Designing a nanobody against a 4-vinyl reductase

The target is a 4-vinyl reductase from a Clostridia bacterium, possibly one domain of it: MGGRSVTAVVGREIGKSLGCMTVEDFLKVLLDLKIGMPEVVEKSERKIVIQLHDCMVCDGMDDVGEMVCDLEGAIIEGALASILNRPVSVKETQCNCNGDGVCEFTATIR

The starting binder is a nanobody of 124 residues: QVQLVESGGGLVQAGDSLRLACAASGITFSIHAMGWFRQAPGKEREYIARISWSSRRIYYADSVKGRYTISRDNAKNTAYLQMNSLKPEDTANYYCAAGIVFLPDDDESLFDYWGQGTQVTVSS

Backbone model:
Amino acid sequence: MGGRSVTAVVGREIGKSLGCMTVEDFLKVLLDLKIGMPEVVEKSERKIVIQLHDCMVCDGMDDVGEMVCDLEGAIIEGALASILNRPVSVKETQCNCNGDGVCEFTATIR
Amino acid sequence: QVQLVESGGGLVQAGDSLRLACAASGITFSIHAMGWFRQAPGKEREYIARISWSSRRIYYADSVKGRYTISRDNAKNTAYLQMNSLKPEDTANYYCAAGIVFLPDDDESLFDYWGQGTQVTVSS
Repeated sequence: MGGRSVTAVVGREIGKSLGCMTVEDFLKVLLDLKIGMPEVVEKSERKIVIQLHDCMVCDGMDDVGEMVCDLEGAIIEGALASILNRPVSVKETQCNCNGDGVCEFTATIR
Repeated sequence: QVQLVESGGGLVQAGDSLRLACAASGITFSIHAMGWFRQAPGKEREYIARISWSSRRIYYADSVKGRYTISRDNAKNTAYLQMNSLKPEDTANYYCAAGIVFLPDDDESLFDYWGQGTQVTVSS
């Protein structure tokens, strides 16, 4: 585990515990929890890219925002790994908070 | 169970306008991209238009660009296709579709759910 982040461990466990069976179910959970308005903008055998629109925590300019984005990434990682039954690594590849508040997470599926 | 129900089709004359509606149930409409396709007798199904859940991303096939407008009302779980300046070659069965993946692509595999279609017939 690169860096012993409590956020990463907790987030992955939360994502797994959601019990989602499909990506669609997971996106609905993100919406219901008011984390943001999710959209899948790339999907292949090895890669899923999810954007969260209207993400209130995507300001990116404060330490709390960074911690929440790390948590979101870890939740996505845990949920997708559980849904796909495969190792998944998630990185935040974009955080654009200019008015619209968009966070982008790229999941690599092994 | 998911249902997409198209309505608003019919017989019209060349130059007329029609507005199609696609009422969705059984899905979380606000996370689905919506699309419209059509199929003329004896032809492959043809992509027409798609719209993201936020309506911020809209794409049209070249064959209908400038004449058709896609829109949606997330509060009513309904997508719309406004068709203007209709031509006999627009005669087809029109299908709405829904999917969680949004790409500017005419690939039918991006859509998980399909309606049964509504017939539009344009006479000369």

The site on the target combines helical residues (Val23, Glu24, Leu27, Lys28, Leu31), strand residues (Met37, Glu39 through Lys43, His53) and the loop residue Asp54. The nanobody meets it with its three binding loops, CDR1, CDR2 and CDR3. Numbering is sequential along each chain and follows no antibody scheme. All structures and binding outcomes here are computed, not measured. Each design mutates the running best, initially the starting nanobody, and is compared with it.

We begin with Val101 to Ile in CDR3, where the valine rests against the target's Val40 and Lys43. The prediction is that binding goes down, so the starting design stays. The variant cannot be placed on the target with confidence, leaving no contacts to interpret. The extra carbon may not fit, but that is a guess.

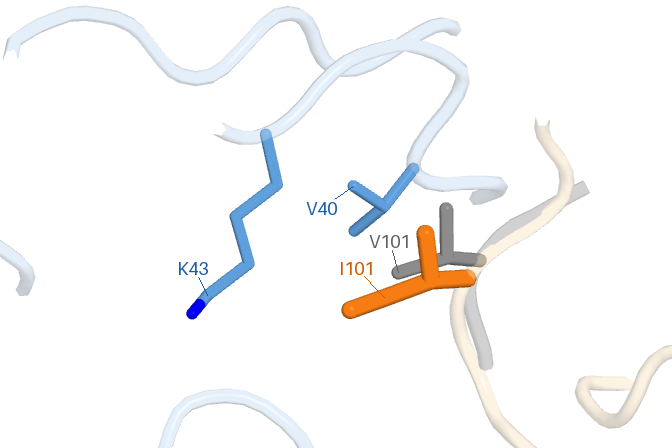
Val101 to Ile beside the target's Val40 and Lys43, with the old side chain gray, the new one orange and target residues blue. Throughout, dashed lines are the polar contacts of just the one model drawn; the description keeps to bonds found in a majority of the models.

Ser54 to Asp changes a CDR2 residue that has no consistent contact with the target. The mutation is predicted to enhance affinity, and this design becomes the running best. The aspartate makes no lasting contact either, and the binder's Arg57 loses a hydrogen bond to the target's Gln51. The contacts do not explain the gain.

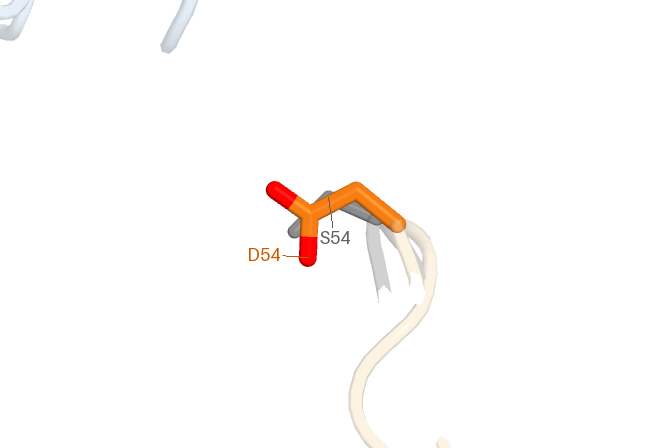
Ser54 to Asp, with no target residue near enough to be drawn.

Leu103 to Gly removes a CDR3 side chain that lies against the target's Val41. Predicted affinity is higher than that of the running best, so the glycine is carried forward along with Asp54. It only grazes Val41. Giving up a hydrophobic contact may pay here because a small residue lets the loop settle more comfortably against the strand.

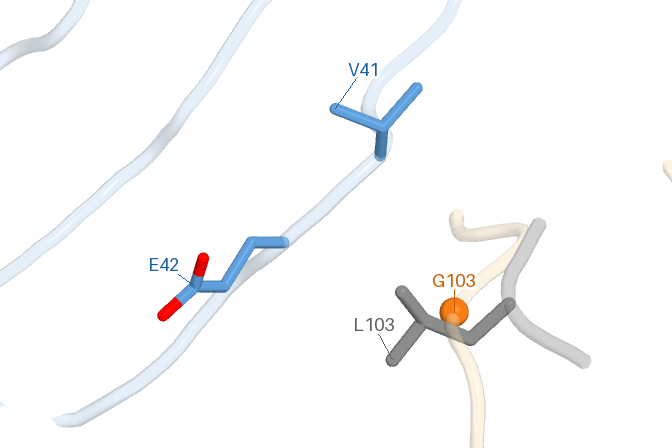
Leu103 to Gly near the target's Val41 and Glu42.

Tyr113 to Trp alters a CDR3 residue that both leans on and hydrogen-bonds to the target's Glu24. The predicted effect on binding is strongly unfavorable, and the tyrosine stays. Tryptophan keeps only a marginal contact with Glu24. Its larger ring lacks the hydroxyl and probably cannot present its own donor to the carboxylate from the same position.

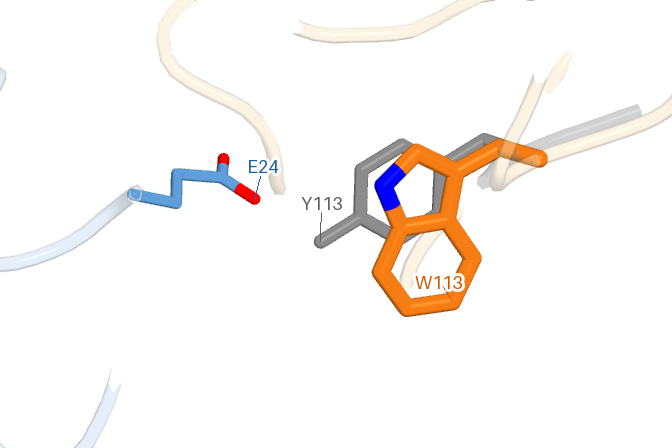
Tyr113 to Trp beside the target's Glu24.

The next design pairs Ser30 to Arg in CDR1 with Ser52 to Asn in CDR2. Ser30 just brushes the target's Leu31 and Met37, and Ser52 just brushes its Glu39. Binding is computed to be tighter, and both mutations join the running best. Arg30 now lies along Met37, the binder's Ile31 also reaches Met37, and Asn52 hydrogen-bonds to Glu39. Longer side chains seem to close gaps that the serines leave, though we cannot divide the credit between them.

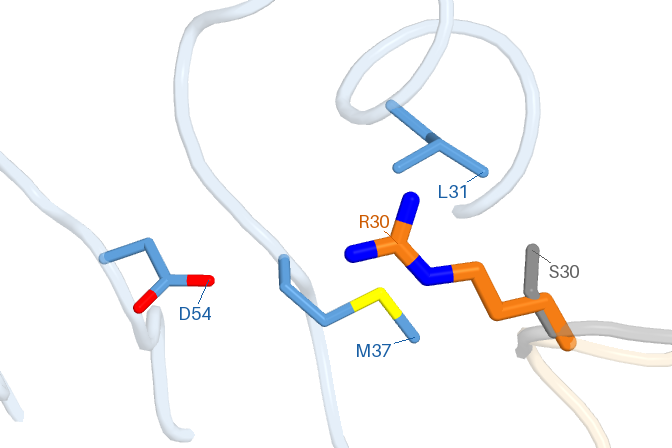
Ser30 to Arg with the target's Leu31, Met37 and Asp54.

Arg30 to Phe puts an aromatic ring in place of the arginine that rests on the target's Met37. Once it is made, the modelled interaction is weakened, so Arg30 is retained. The ring contacts both Leu31 and Met37, and the binder's Thr28 gains contact with the target's Lys28, but Asn52 loses its hydrogen bond to Glu39. The added packing may come at the price of alignment elsewhere.

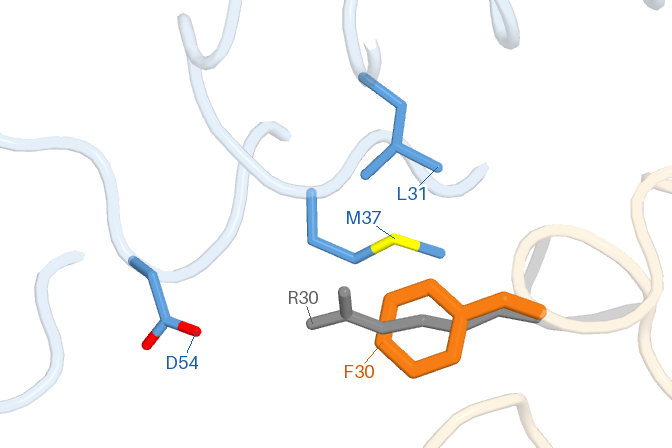
Arg30 to Phe with the target's Leu31, Met37 and Asp54.

Now take Trp53 to His in CDR2 together with Phe102 to His in CDR3. The tryptophan covers the target's Met37, Glu39 and His53, while Phe102 forms a backbone-to-backbone hydrogen bond with its Val40. Predicted binding goes down, and neither mutation is kept. The binder's new His53 touches Met37 and Glu39 and hydrogen-bonds to the latter, but misses the target's His53. His102 keeps the backbone bond and touches Glu39. Meanwhile Ile31 trades the target's Lys28 and Met37 for Pro38, and Asn52 loses its bond to Glu39. Reduced aromatic coverage is a plausible cause, but either mutation could be responsible.

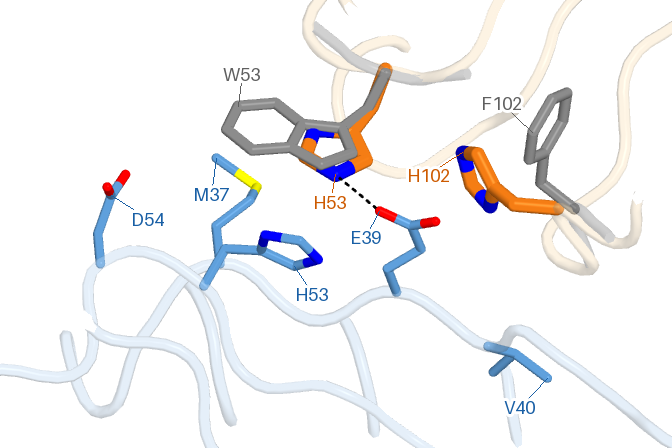
Trp53 to His and Phe102 to His with the target's Met37, Glu39, Val40, His53 and Asp54.

Another pair is Thr28 to Asp in CDR1 and Gly103 to Val in CDR3. Thr28 is in faint contact with the target's Lys28 and Leu31, as Gly103 is with its Val41. The pair is predicted to reduce affinity and is dropped. Asp28 remains peripheral, forming no salt bridge with Lys28, although Arg30 gains one with the target's Asp32. Val103 restores packing against Val41. The loss fits the earlier hint that bulk at 103 is unwelcome, but the aspartate may contribute too.

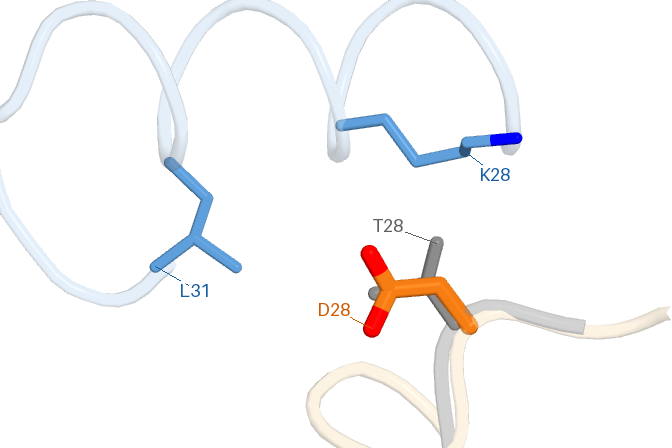
Thr28 to Asp near the target's Lys28 and Leu31.

Arg57 to Asn changes a CDR2 residue that, in the running best, forms a salt bridge with the target's Glu39. The variant's predicted affinity is about the same, and the running best is unchanged. Asparagine holds no regular contact with the target. The salt bridge therefore seems to contribute little on balance, as is common when charges are also well solvated by water.

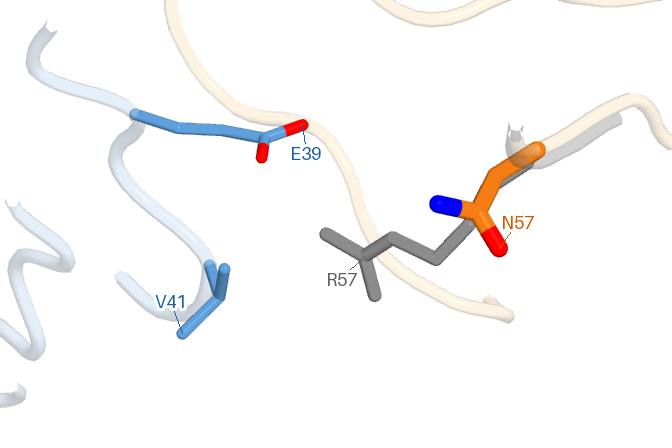
Arg57 to Asn near the target's Glu39 and Val41.

Arg57 to Gly removes that same Glu39-pairing side chain altogether. The predicted effect on binding is unfavorable, so arginine remains. Glycine makes no sustained contact. Phe102 gains contact with Glu39, but Asn52 loses its bond to that residue and Ile31 slips off the target's Lys28. Since asparagine does without the salt bridge, the likelier problem is that glycine loosens CDR2.

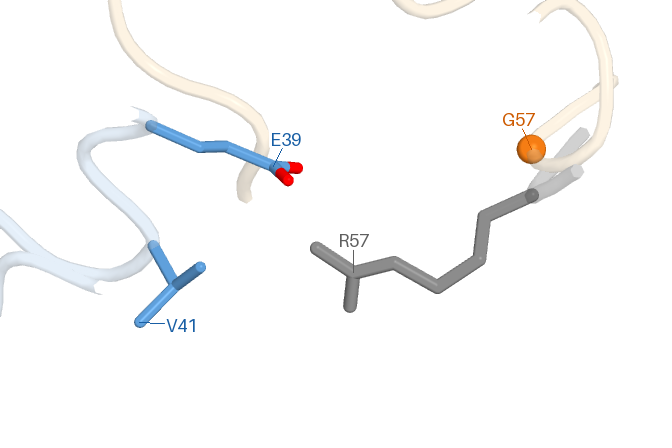
Arg57 to Gly near the target's Glu39 and Val41.

Asn52 to Asp swaps the amide that hydrogen-bonds to the target's Glu39 for a carboxylate. Computed binding is much weaker, and Asn52 stays. The aspartate puts negative charge next to Glu39. Trp53 gains a hydrogen bond to that glutamate, but Arg57 loses its salt bridge and Ile31 leaves Lys28. Because the shape hardly changes, replacing a donor with a repelling charge is the likely cause.

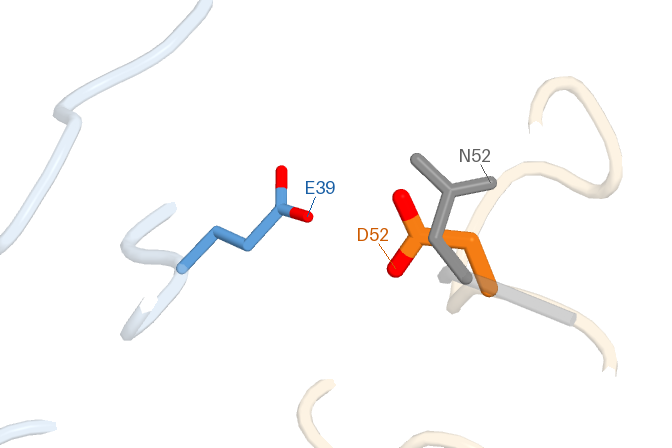
Asn52 to Asp beside the target's Glu39.

Ile31 to Tyr enlarges a CDR1 residue nestled among the target's Leu27, Lys28 and Met37. With this mutation the modelled interaction is severely undermined, and the design is set aside. Tyrosine contacts Leu31 and Met37 instead, and the whole binder shifts. Its His32 loses both hydrogen bond and packing with Glu24, and Trp53 comes off Glu39. New contacts from Asn52 to Glu39, Arg57 to Val41 and Ile100 to Lys28 do not compensate. The ring is probably too large for the isoleucine's niche.

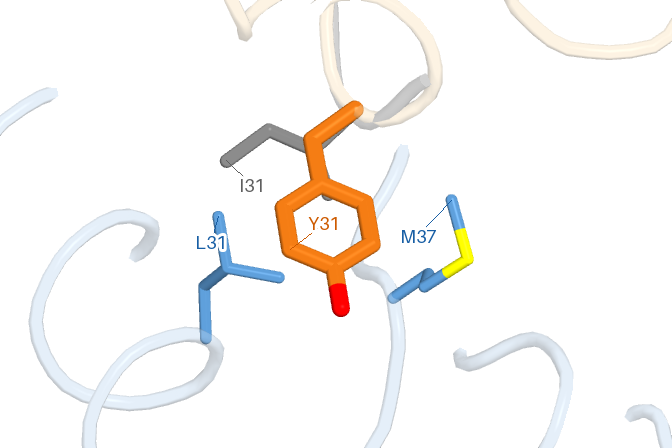
Ile31 to Tyr with the target's Leu31 and Met37, the old binder laid onto the new pose.

Ile100 to Pro changes the CDR3 residue that sits against Val23, Glu24 and Leu27 on the target's helix. Predicted binding falls sharply, and the isoleucine is kept. Proline touches only Glu24. Elsewhere Trp53 bonds to Glu39, and Arg57 exchanges its salt bridge for contacts with Val41 and Gln51. The loss of hydrophobic packing probably matters, and proline may also distort the backbone.

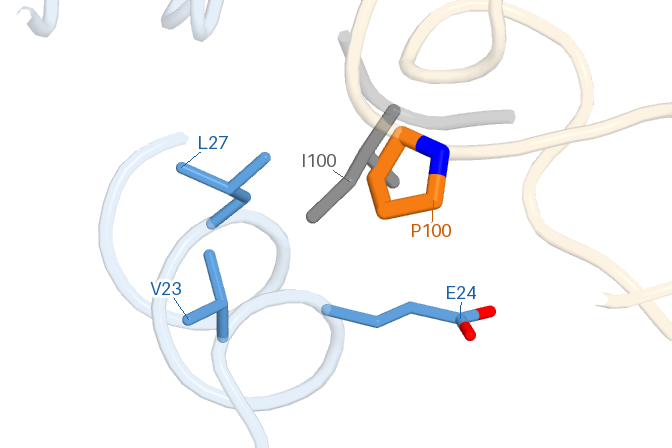
Ile100 to Pro with the target's Val23, Glu24 and Leu27.

Ile31 to Ser places a small polar residue where the isoleucine meets the target's Leu27, Lys28 and Met37. It is predicted to reduce affinity, though less drastically than tyrosine, and is not adopted. Serine retains only Leu27. The binder's Asp112 also moves away from the like-charged Glu24 of the target, without rescuing the design. Together, the two variants suggest that this niche needs filling, but not overfilling.

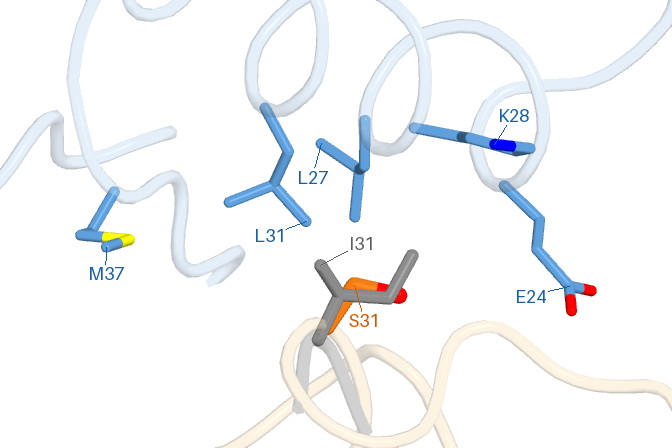
Ile31 to Ser with the target's Glu24, Leu27, Lys28, Leu31 and Met37.

Gly103 to Ser adds a small side chain where the binder skims the target's Val41. Predicted affinity is essentially that of the running best, which keeps its glycine. Serine likewise makes only light contact with Val41. This suggests that the advantage over leucine comes from small size more than from glycine's special flexibility.

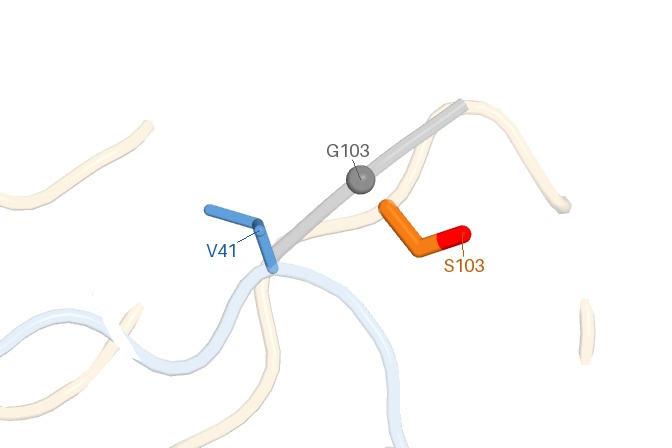
Gly103 to Ser near the target's Val41.

Ile100 to Met offers another hydrophobic side chain to the target's Val23, Glu24 and Leu27. The predicted effect is strongly unfavorable, and Ile100 stays. Methionine keeps those contacts and even reaches Lys43, while Trp53 gains a bond to Glu39 and Ile31 loses Lys28. The contacts alone hardly explain so large a drop. Given the proline result as well, the position may depend on isoleucine's compact, branched shape.

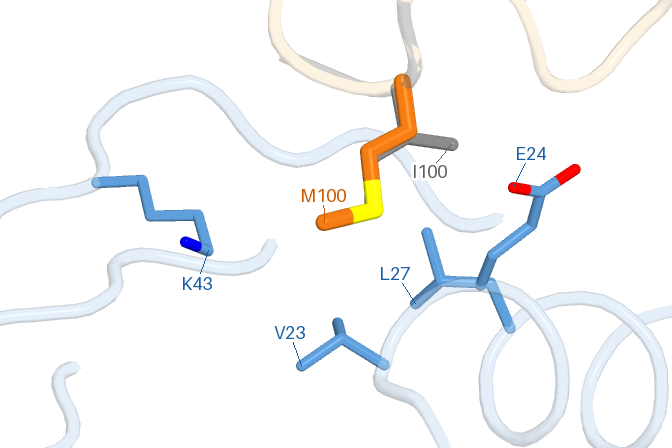
Ile100 to Met with the target's Val23, Glu24, Leu27 and Lys43.

Phe29 to Ser changes a CDR1 residue with no persistent target contact. Binding is computed to be far weaker, and the phenylalanine is retained. No reliable bound arrangement emerges for the variant. In nanobodies this phenylalanine commonly points inward and anchors CDR1, so removing it may unsettle the loop that presents Ile31 and His32.

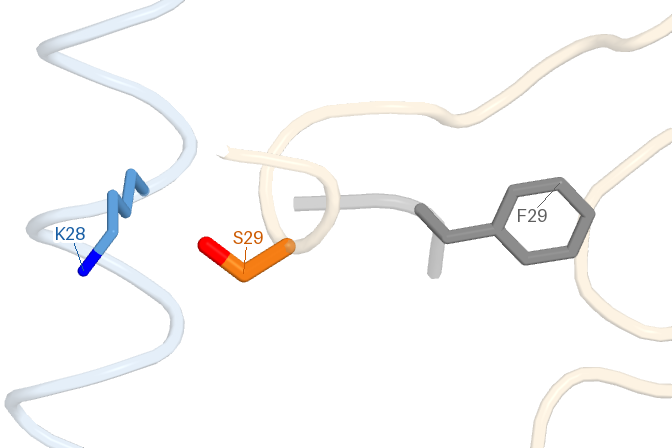
Phe29 to Ser near the target's Lys28, the variant laid onto the earlier design's pose.

Arg57 to Lys exchanges one positive residue for another at the salt bridge with the target's Glu39. The modelled interaction is about as strong as in the running best, which remains in place. Lysine preserves the bridge. Since asparagine does about as well without it, the position appears tolerant, with glycine the exception among the residues tried.

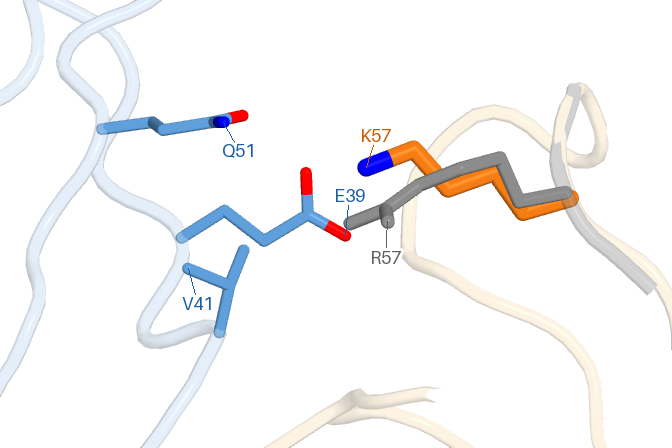
Arg57 to Lys with the target's Glu39, Val41 and Gln51.

The best design overall carries Ser30 to Arg, Ser52 to Asn, Ser54 to Asp and Leu103 to Gly. Its interface is modelled with confidence, and it is predicted to bind far better than the starting nanobody.

Its sequence is: QVQLVESGGGLVQAGDSLRLACAASGITFRIHAMGWFRQAPGKEREYIARINWDSRRIYYADSVKGRYTISRDNAKNTAYLQMNSLKPEDTANYYCAAGIVFGPDDDESLFDYWGQGTQVTVSS

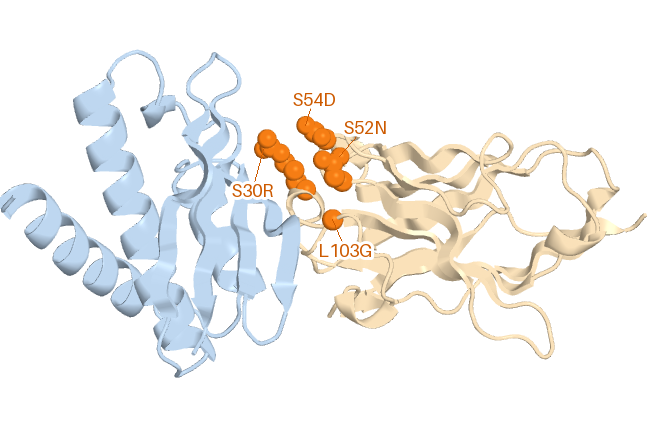
The whole final complex, with the target pale blue, the binder pale orange and side chains that differ from the start as orange spheres.

What does this target want from a binder? On the helical side, the predictions favor closely fitted, branched hydrophobic residues: the binder's Ile100 against Val23, Glu24 and Leu27, and its Ile31 between Leu27, Lys28 and Met37. The target's Glu24 takes hydrogen bonds from the binder's Tyr113 and His32, although only the tyrosine is tested.

Along the strands, the predictions favor Val101 against the target's Val40 and Lys43, and a small residue at binder position 103, opposite Val41. The target's Glu39 suits a neutral donor such as Asn52, and Arg30 is preferred over phenylalanine beside Met37. Trp53's broad contact and Phe102's backbone bond to Val40 are worth keeping, though these residues are only tested together. Binder position 57 accepts arginine, lysine or asparagine. Away from direct contact, the models favor keeping Phe29 and, for unclear reasons, Asp54 in the binder.

The predictions argue against negative charge at binder position 52, glycine at 57, tryptophan at 113, and the changes of size or shape tried at 31, 100 and 101. Throughout, they favor a good fit over simply adding contacts.